The target is a protein containing the N-terminal domain of the PadR family of transcription regulators. Its site spans several helices and neighboring strands and loops, mixing charged side chains with nonpolar patches.

Target sequence: MNTDNAKSQMRKGMLEYCVLLLLSRQASYATDIIAQLKEAELIVVEGTLYPLLSRLKKDGLLSYQWQESTQGPPRKYYELTEDGRTALQELNSAWAQLTRTVDLLKQNQV

Starting antibody Fv: VH: EVQLVQSGAEVKKPGSSVKVSCKASGYTFSESDISWVRQAPGQGLEWMGEIFLEEGYTYYAQKFQGRVTITADESTSTAYMELSSLRSEDTAVYYCARDLDDGTGALYWGQGTLVTVSS VL: NFMLTQPHSVSESPGKTVTISCTRSSGIFGFRSVQWYQQRPGSAPTTVIYRADKRHSGVPDRFSGSIDSSSNSASLTISGLKTEDEADYYCQSYLYFNGDEVFGGGTKLTVL

Structure prediction before any mutation:
């Protein structure tokens, strides 16, 4: 078993949830999302994040506004939608259940 | 009015390359991402990749990684798709498409460009 | 990646209802991550349904979409069929990460 590959796949399965969590706290630029994920020890490349943001927008879980910039063209400023907050509540519940299951299995003296 | 106008049909030999253009008008070019999709005769749709114009990033479908290059020129509001090492199975209509950026995720499609690969 | 499987063709009479299925080979559909496109002969595709069940502007209300999580399938339903509905129909979906967008194989709808 390649443990590096297994870790990578676990992180990818979490990334949607982490992005929604960040945006539930405040709207952000994509570069801020990358930085905040890095500060939380989850390194994400642009080739993963940009398609993810586009697809979450397509699903209506986030939206963006164009923000004027003094240093270039307007930038996408992402925010969580009401549907996104509902989806986050469901993911919070799913995460709590998964955490309980894993904790029980770790405690199990099999 | 929003328009995506693609370059004309091309006939190519195996082993060569083709570059299809997609000129946008009627909206701010950098505010929509551009996807490329192809359709072989009598077949379904196949996604090739997407350029994220504001982010300056391009994502390629795994099947085409290494053979496709997607670029854009903001000064002319034109996106390009170049496919190299052409084979007969690359004969297809090639479409560009933009996100409508109205929150729906719906696509607006160009008219298509027929590329025929034959010896 | 995954595959989306559609019936190759369906046919039905004017005024009747048809349902076109789109079954995902692995994983489950994300939150409303299904679009439906219509393609008439000789034309580029157009969007009819986005976010699984939302009609695009100008699409008649006789078109509807749904996802059934229990069977891991999406459906396009066209009621009150008209001859102008004769077209190829494609579902499309994606994973949020790891990247490719995927189209179904397409369904040819014939209105007889």

Residues are numbered sequentially along each chain. Every structure and every effect on binding here comes from computational prediction, with nothing measured. Each round alters the parent sequence, meaning the best design so far.

## Round 1

Would heavy-chain G105E with light-chain R51E and Y96D be a step backward?

Prediction: Yes, modelled binding worsens. Light-chain Y96 lies against target E16, L52, R55, L56 and D59, whereas aspartate only grazes R55. Light-chain E51 loses the arginine's hydrogen bonds to the target backbone. These losses probably outweigh the new salt bridge from heavy-chain E105 to target K57.

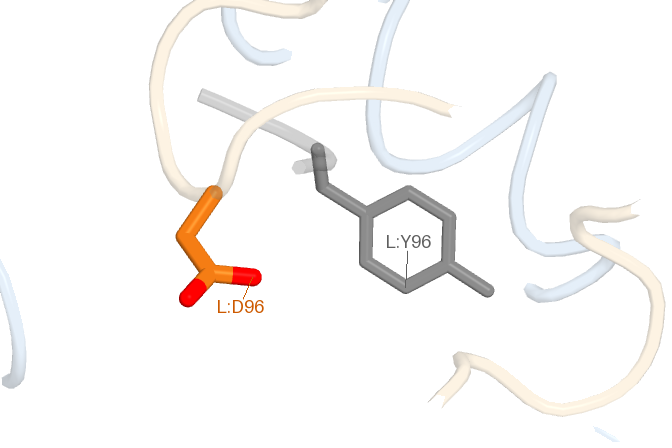
Light-chain Y96D, with the old side chain gray and the new orange; target residues, blue in other close-ups, are too distant to appear. Here and below, any dashes link polar atoms that lie close in one sampled model; only those that persist from model to model count as bonds in the text.

## Round 2

Would one anticipate weaker binding from heavy-chain Y59L and D99Y with light-chain Y94D?

Prediction: Yes, far weaker binding is anticipated. In the parent sequence, heavy-chain Y59 touches target P51, heavy-chain D99 pairs with target K57, and light-chain Y94 rests against target R55, K58 and D59. The variant cannot be placed reliably, so the cause remains open.

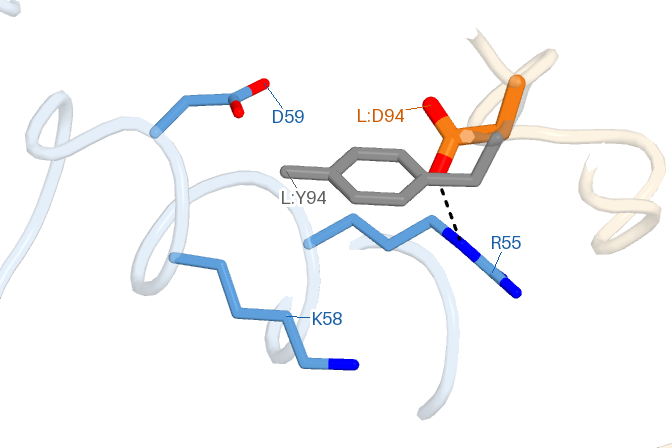
Light-chain Y94D with target R55, K58 and D59.

## Round 3

Should heavy-chain E54Q be considered a downgrade?

Prediction: No, essentially a lateral move, and it is not kept. Glutamine retains the contact with target W66 and loses that with R75, suggesting that this negative charge matters little.

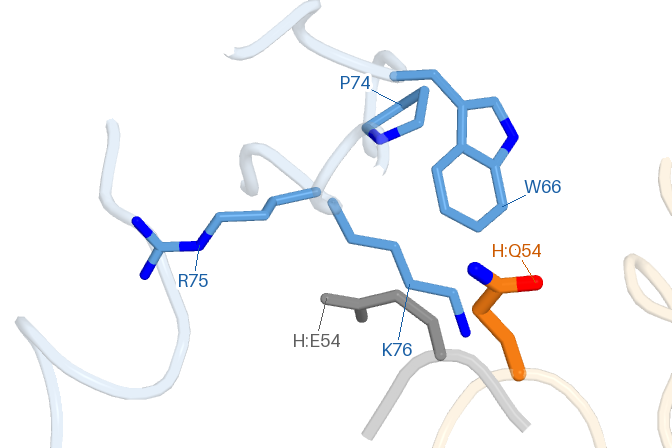
Heavy-chain E54Q with target W66, P74, R75 and K76.

## Round 4

What happens to binding with light-chain F97D?

Prediction: Computed binding goes up, and this becomes the parent sequence. Phenylalanine touches target K12 and G13; aspartate touches L15 and sits near the like-charged E16, which hardly explains a gain. The benefit may be indirect, since light-chain F31 now reaches target A87 and L91.

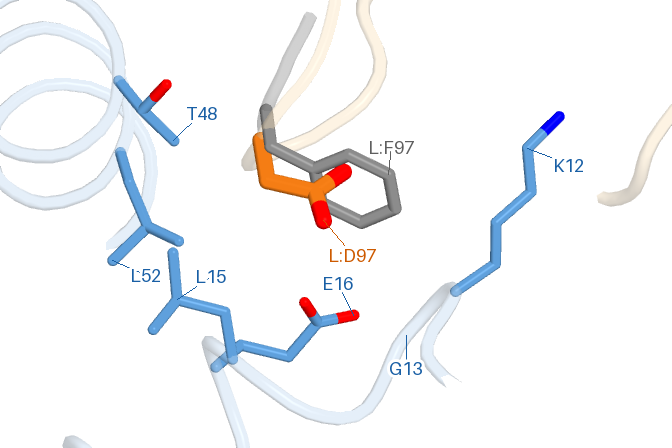
Light-chain F97D with target K12, G13, L15 and E16.

## Round 5

Is binding enhanced by heavy-chain E31D with light-chain R32K and Y94D?

Prediction: No, it is expected to be greatly diminished. Heavy-chain D31 only brushes target W66, light-chain K32 lacks the arginine's salt bridge to target D83, and light-chain D94 gives up target K58 and D59. Even the two charge-preserving changes lose contacts, though none of the three can be singled out.

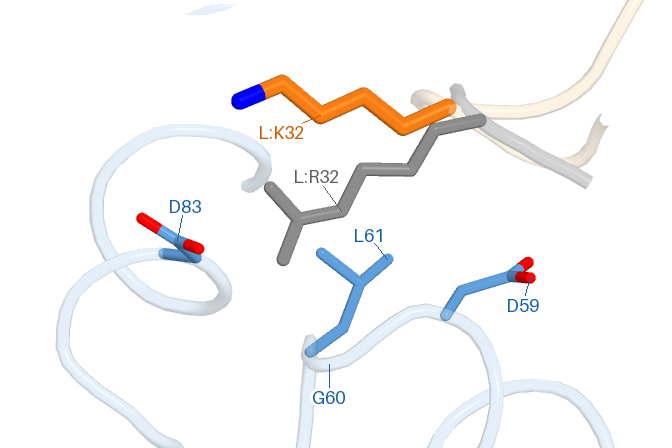
Light-chain R32K with target D59, G60, L61 and D83.

## Round 6

Which word fits binding with light-chain S33D: stronger or weaker?

Prediction: Weaker, by a large computed margin. The serine hydrogen-bonds to target D59, and the variant has no dependable placement. Aspartate presumably replaces a hydrogen-bond donor with a charge that repels D59.

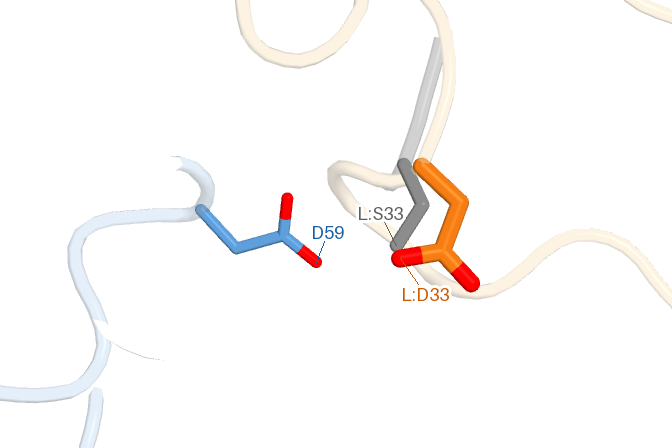
Light-chain S33D, overlaid on the earlier pose, with target D59.

## Round 7

Would heavy-chain D33Y be a step backward?

Prediction: Yes, modelled binding worsens sharply. The aspartate forms a salt bridge with target K76, while tyrosine hydrogen-bonds to target K58 instead. Light-chain R32 and S33 also lose hydrogen bonds to target D59, so the bulky ring may disturb the wider fit.

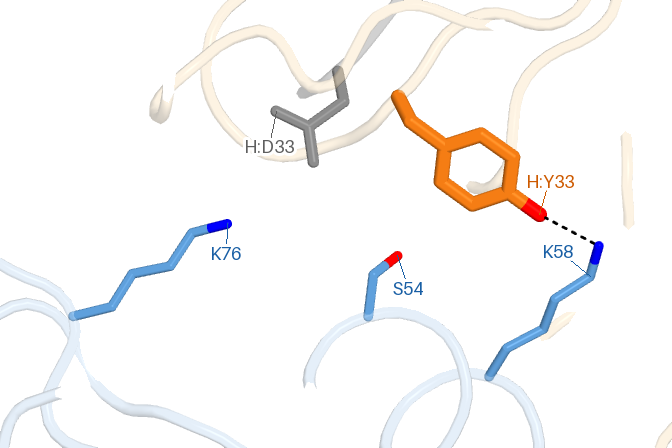
Heavy-chain D33Y with target S54, K58 and K76.

## Round 8

Would one anticipate light-chain S33M to bind less well than the parent sequence?

Prediction: Yes, much weaker binding is anticipated. Methionine loses the serine's hydrogen bond to target D59, and light-chain Y94 loses its own. Both replacements at this position suggest that it needs a small hydrogen-bond donor.

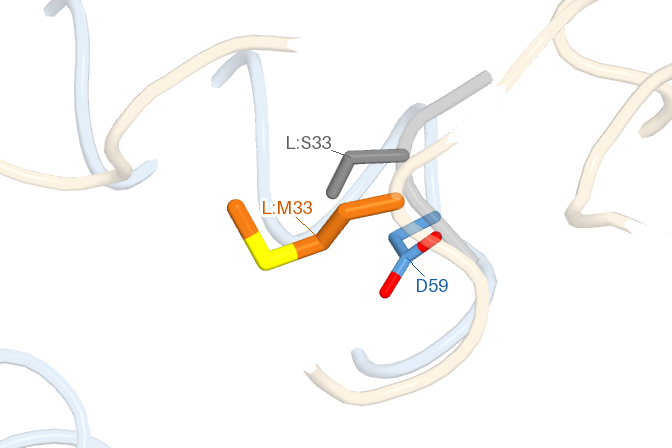
Light-chain S33M with target D59.

## Round 9

Does heavy-chain E55D count as a downgrade?

Prediction: Yes, a downgrade. Aspartate stays against target Y50 but loses the salt bridge to K76, probably because it is one carbon shorter. Heavy-chain E54 takes over that pairing, apparently without making up the loss.

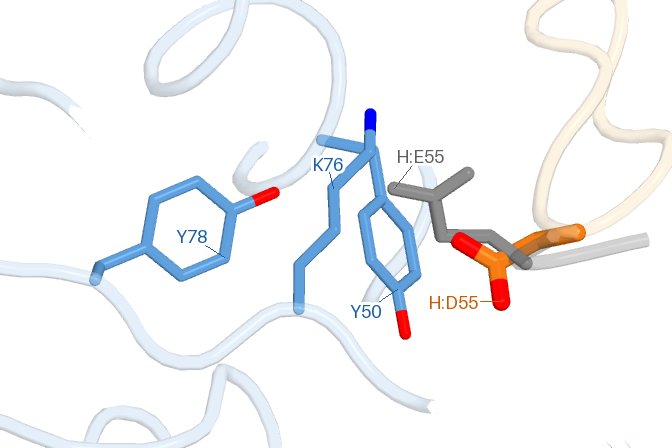
Heavy-chain E55D with target Y50, K76 and Y78.

## Round 10

What happens to binding with light-chain G30R, L95D and G99L?

Prediction: It is expected to go up, and all three changes join the parent sequence. Light-chain R30 pairs with target E16, where glycine has no lasting contact. Light-chain L99 keeps the backbone hydrogen bond to target R55 and adds nonpolar contact with T48, P51 and L52. Light-chain position 95 loses its own bond to R55. The two filled glycine positions plausibly supply the gain, but neither is tested alone.

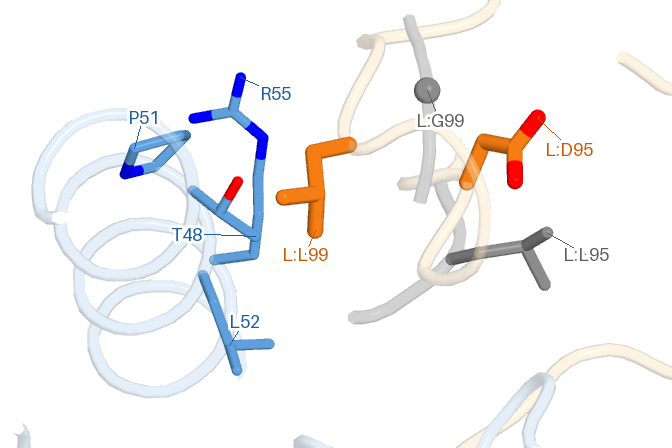
Light-chain G99L and L95D with target T48, P51, L52 and R55.

## Round 11

Is binding enhanced by heavy-chain G105E with light-chain Y94A and L99Y?

Prediction: No, modelled binding is greatly diminished. Heavy-chain E105 again pairs with target K57, but light-chain A94 no longer reaches target K58 or D59. Light-chain Y99 loses target L52 and the backbone bond to R55, and light-chain R30 trades target E16 for E90. The thinner light-chain packing is a likely cause.

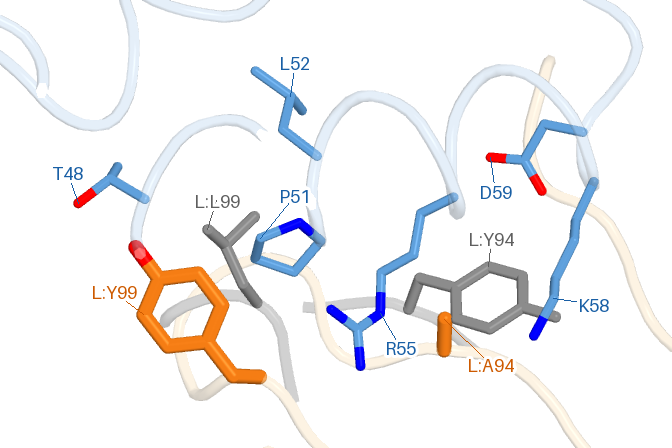
Light-chain L99Y and Y94A with target T48, P51, L52, R55, K58 and D59.

## Round 12

Is binding with light-chain H56L stronger or weaker?

Prediction: Neither; it is computed to be about equal, and the parent sequence stands. Neither histidine nor leucine makes lasting contact with the target, which probably explains the indifference.

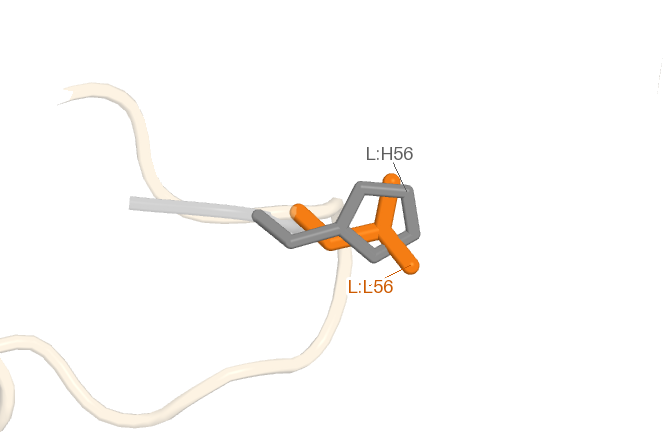
Light-chain H56L, with no target residue near enough to draw.

## Round 13

Would heavy-chain L100G, T104I and G105P be a step backward?

Prediction: No, more like standing still, so they are left out. Heavy-chain position 100 stays off the target, position 104 loses a faint touch on target K58, and P105 sits more closely against that lysine than glycine does. These small shifts seem to count for little.

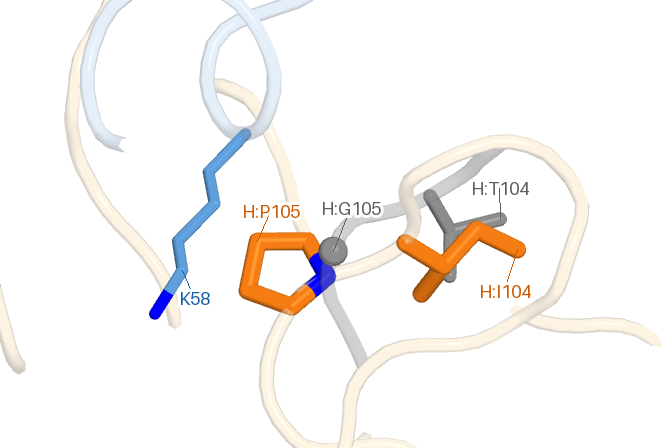
Heavy-chain G105P and T104I with target K58.

## Round 14

Would one anticipate heavy-chain L107A to bind less well?

Prediction: No, comparable binding is anticipated, and the parent sequence stays. Leucine only skims target K58, so there is presumably little to lose when alanine falls short of it.

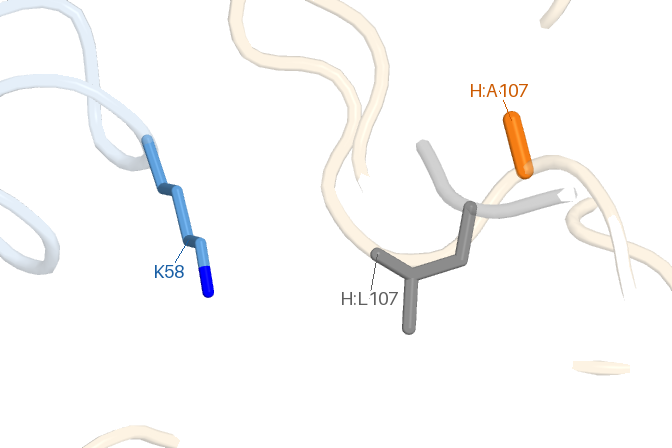
Heavy-chain L107A with target K58.

## Round 15

Should light-chain L99F be considered a downgrade?

Prediction: No, a lateral move, and leucine is retained. Phenylalanine covers the same target T48, P51 and L52 and preserves the backbone bond to R55, against which it also rests. The patch seems to accept either hydrophobic side chain.

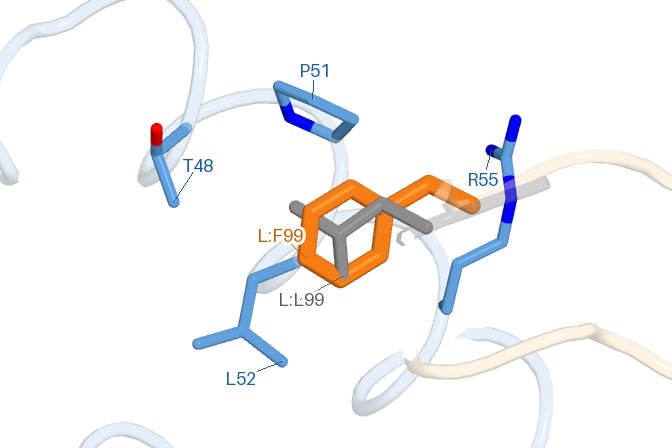
Light-chain L99F with target T48, P51, L52 and R55.

## Round 16

What happens to binding with light-chain F31L, Y94F and L99G?

Prediction: Computed binding drops steeply. Light-chain F31 nestles among target E16, L56, L61, A87 and L91, all of which leucine loses. Light-chain F94, lacking the hydroxyl, shifts from target K58 and D59 toward P51 and L52, while light-chain G99 leaves its patch nearly bare. Any of these could contribute.

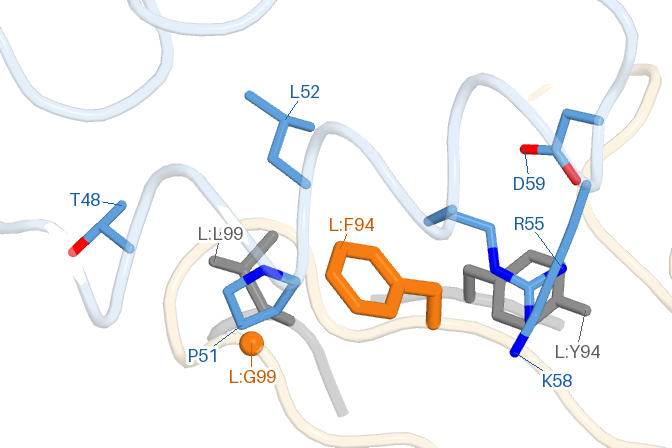
Light-chain Y94F and L99G with target T48, P51, L52, R55, K58 and D59.

## What the target wants

The best design comes from round 10 and carries light-chain G30R, L95D, F97D and G99L. It is predicted to bind far better than the start, with a confidently modelled interface.

Final sequence: VH: EVQLVQSGAEVKKPGSSVKVSCKASGYTFSESDISWVRQAPGQGLEWMGEIFLEEGYTYYAQKFQGRVTITADESTSTAYMELSSLRSEDTAVYYCARDLDDGTGALYWGQGTLVTVSS VL: NFMLTQPHSVSESPGKTVTISCTRSSGIFRFRSVQWYQQRPGSAPTTVIYRADKRHSGVPDRFSGSIDSSSNSASLTISGLKTEDEADYYCQSYDYDNLDEVFGGGTKLTVL

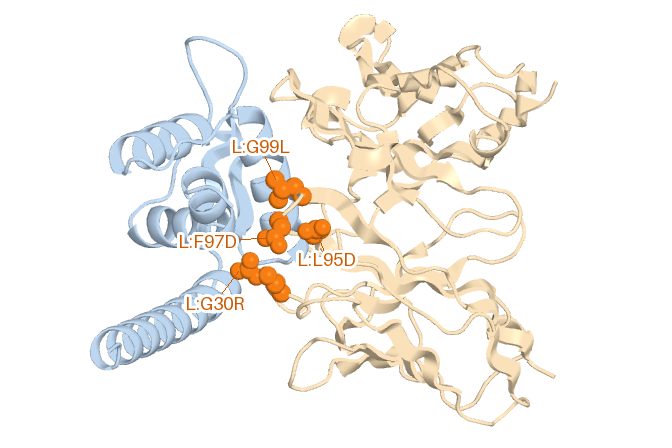
The final complex, with the target pale blue, the binder pale orange and side chains that differ from the start as orange spheres.

The predictions favor a light chain that covers the target's helices with large side chains: aromatic F31, Y94 and Y96, plus leucine or phenylalanine at position 99. They also favor light-chain R30 opposite target E16. Most of this evidence comes from combined changes, so individual shares are uncertain.

Single changes give firmer guidance. They favor the small hydroxyl of light-chain S33 beside target D59, aspartate over phenylalanine at light-chain position 97, and the acidic heavy-chain D33 and E55 within reach of target K76.

The predictions argue against acid or bulk at light-chain position 33, a tyrosine ring at heavy-chain position 33, and shortening heavy-chain E55. Replacing light-chain Y94 also looks risky, since every combination that does so fares far worse. The changes tried at heavy-chain positions 54 and 107 and light-chain position 56 make little predicted difference.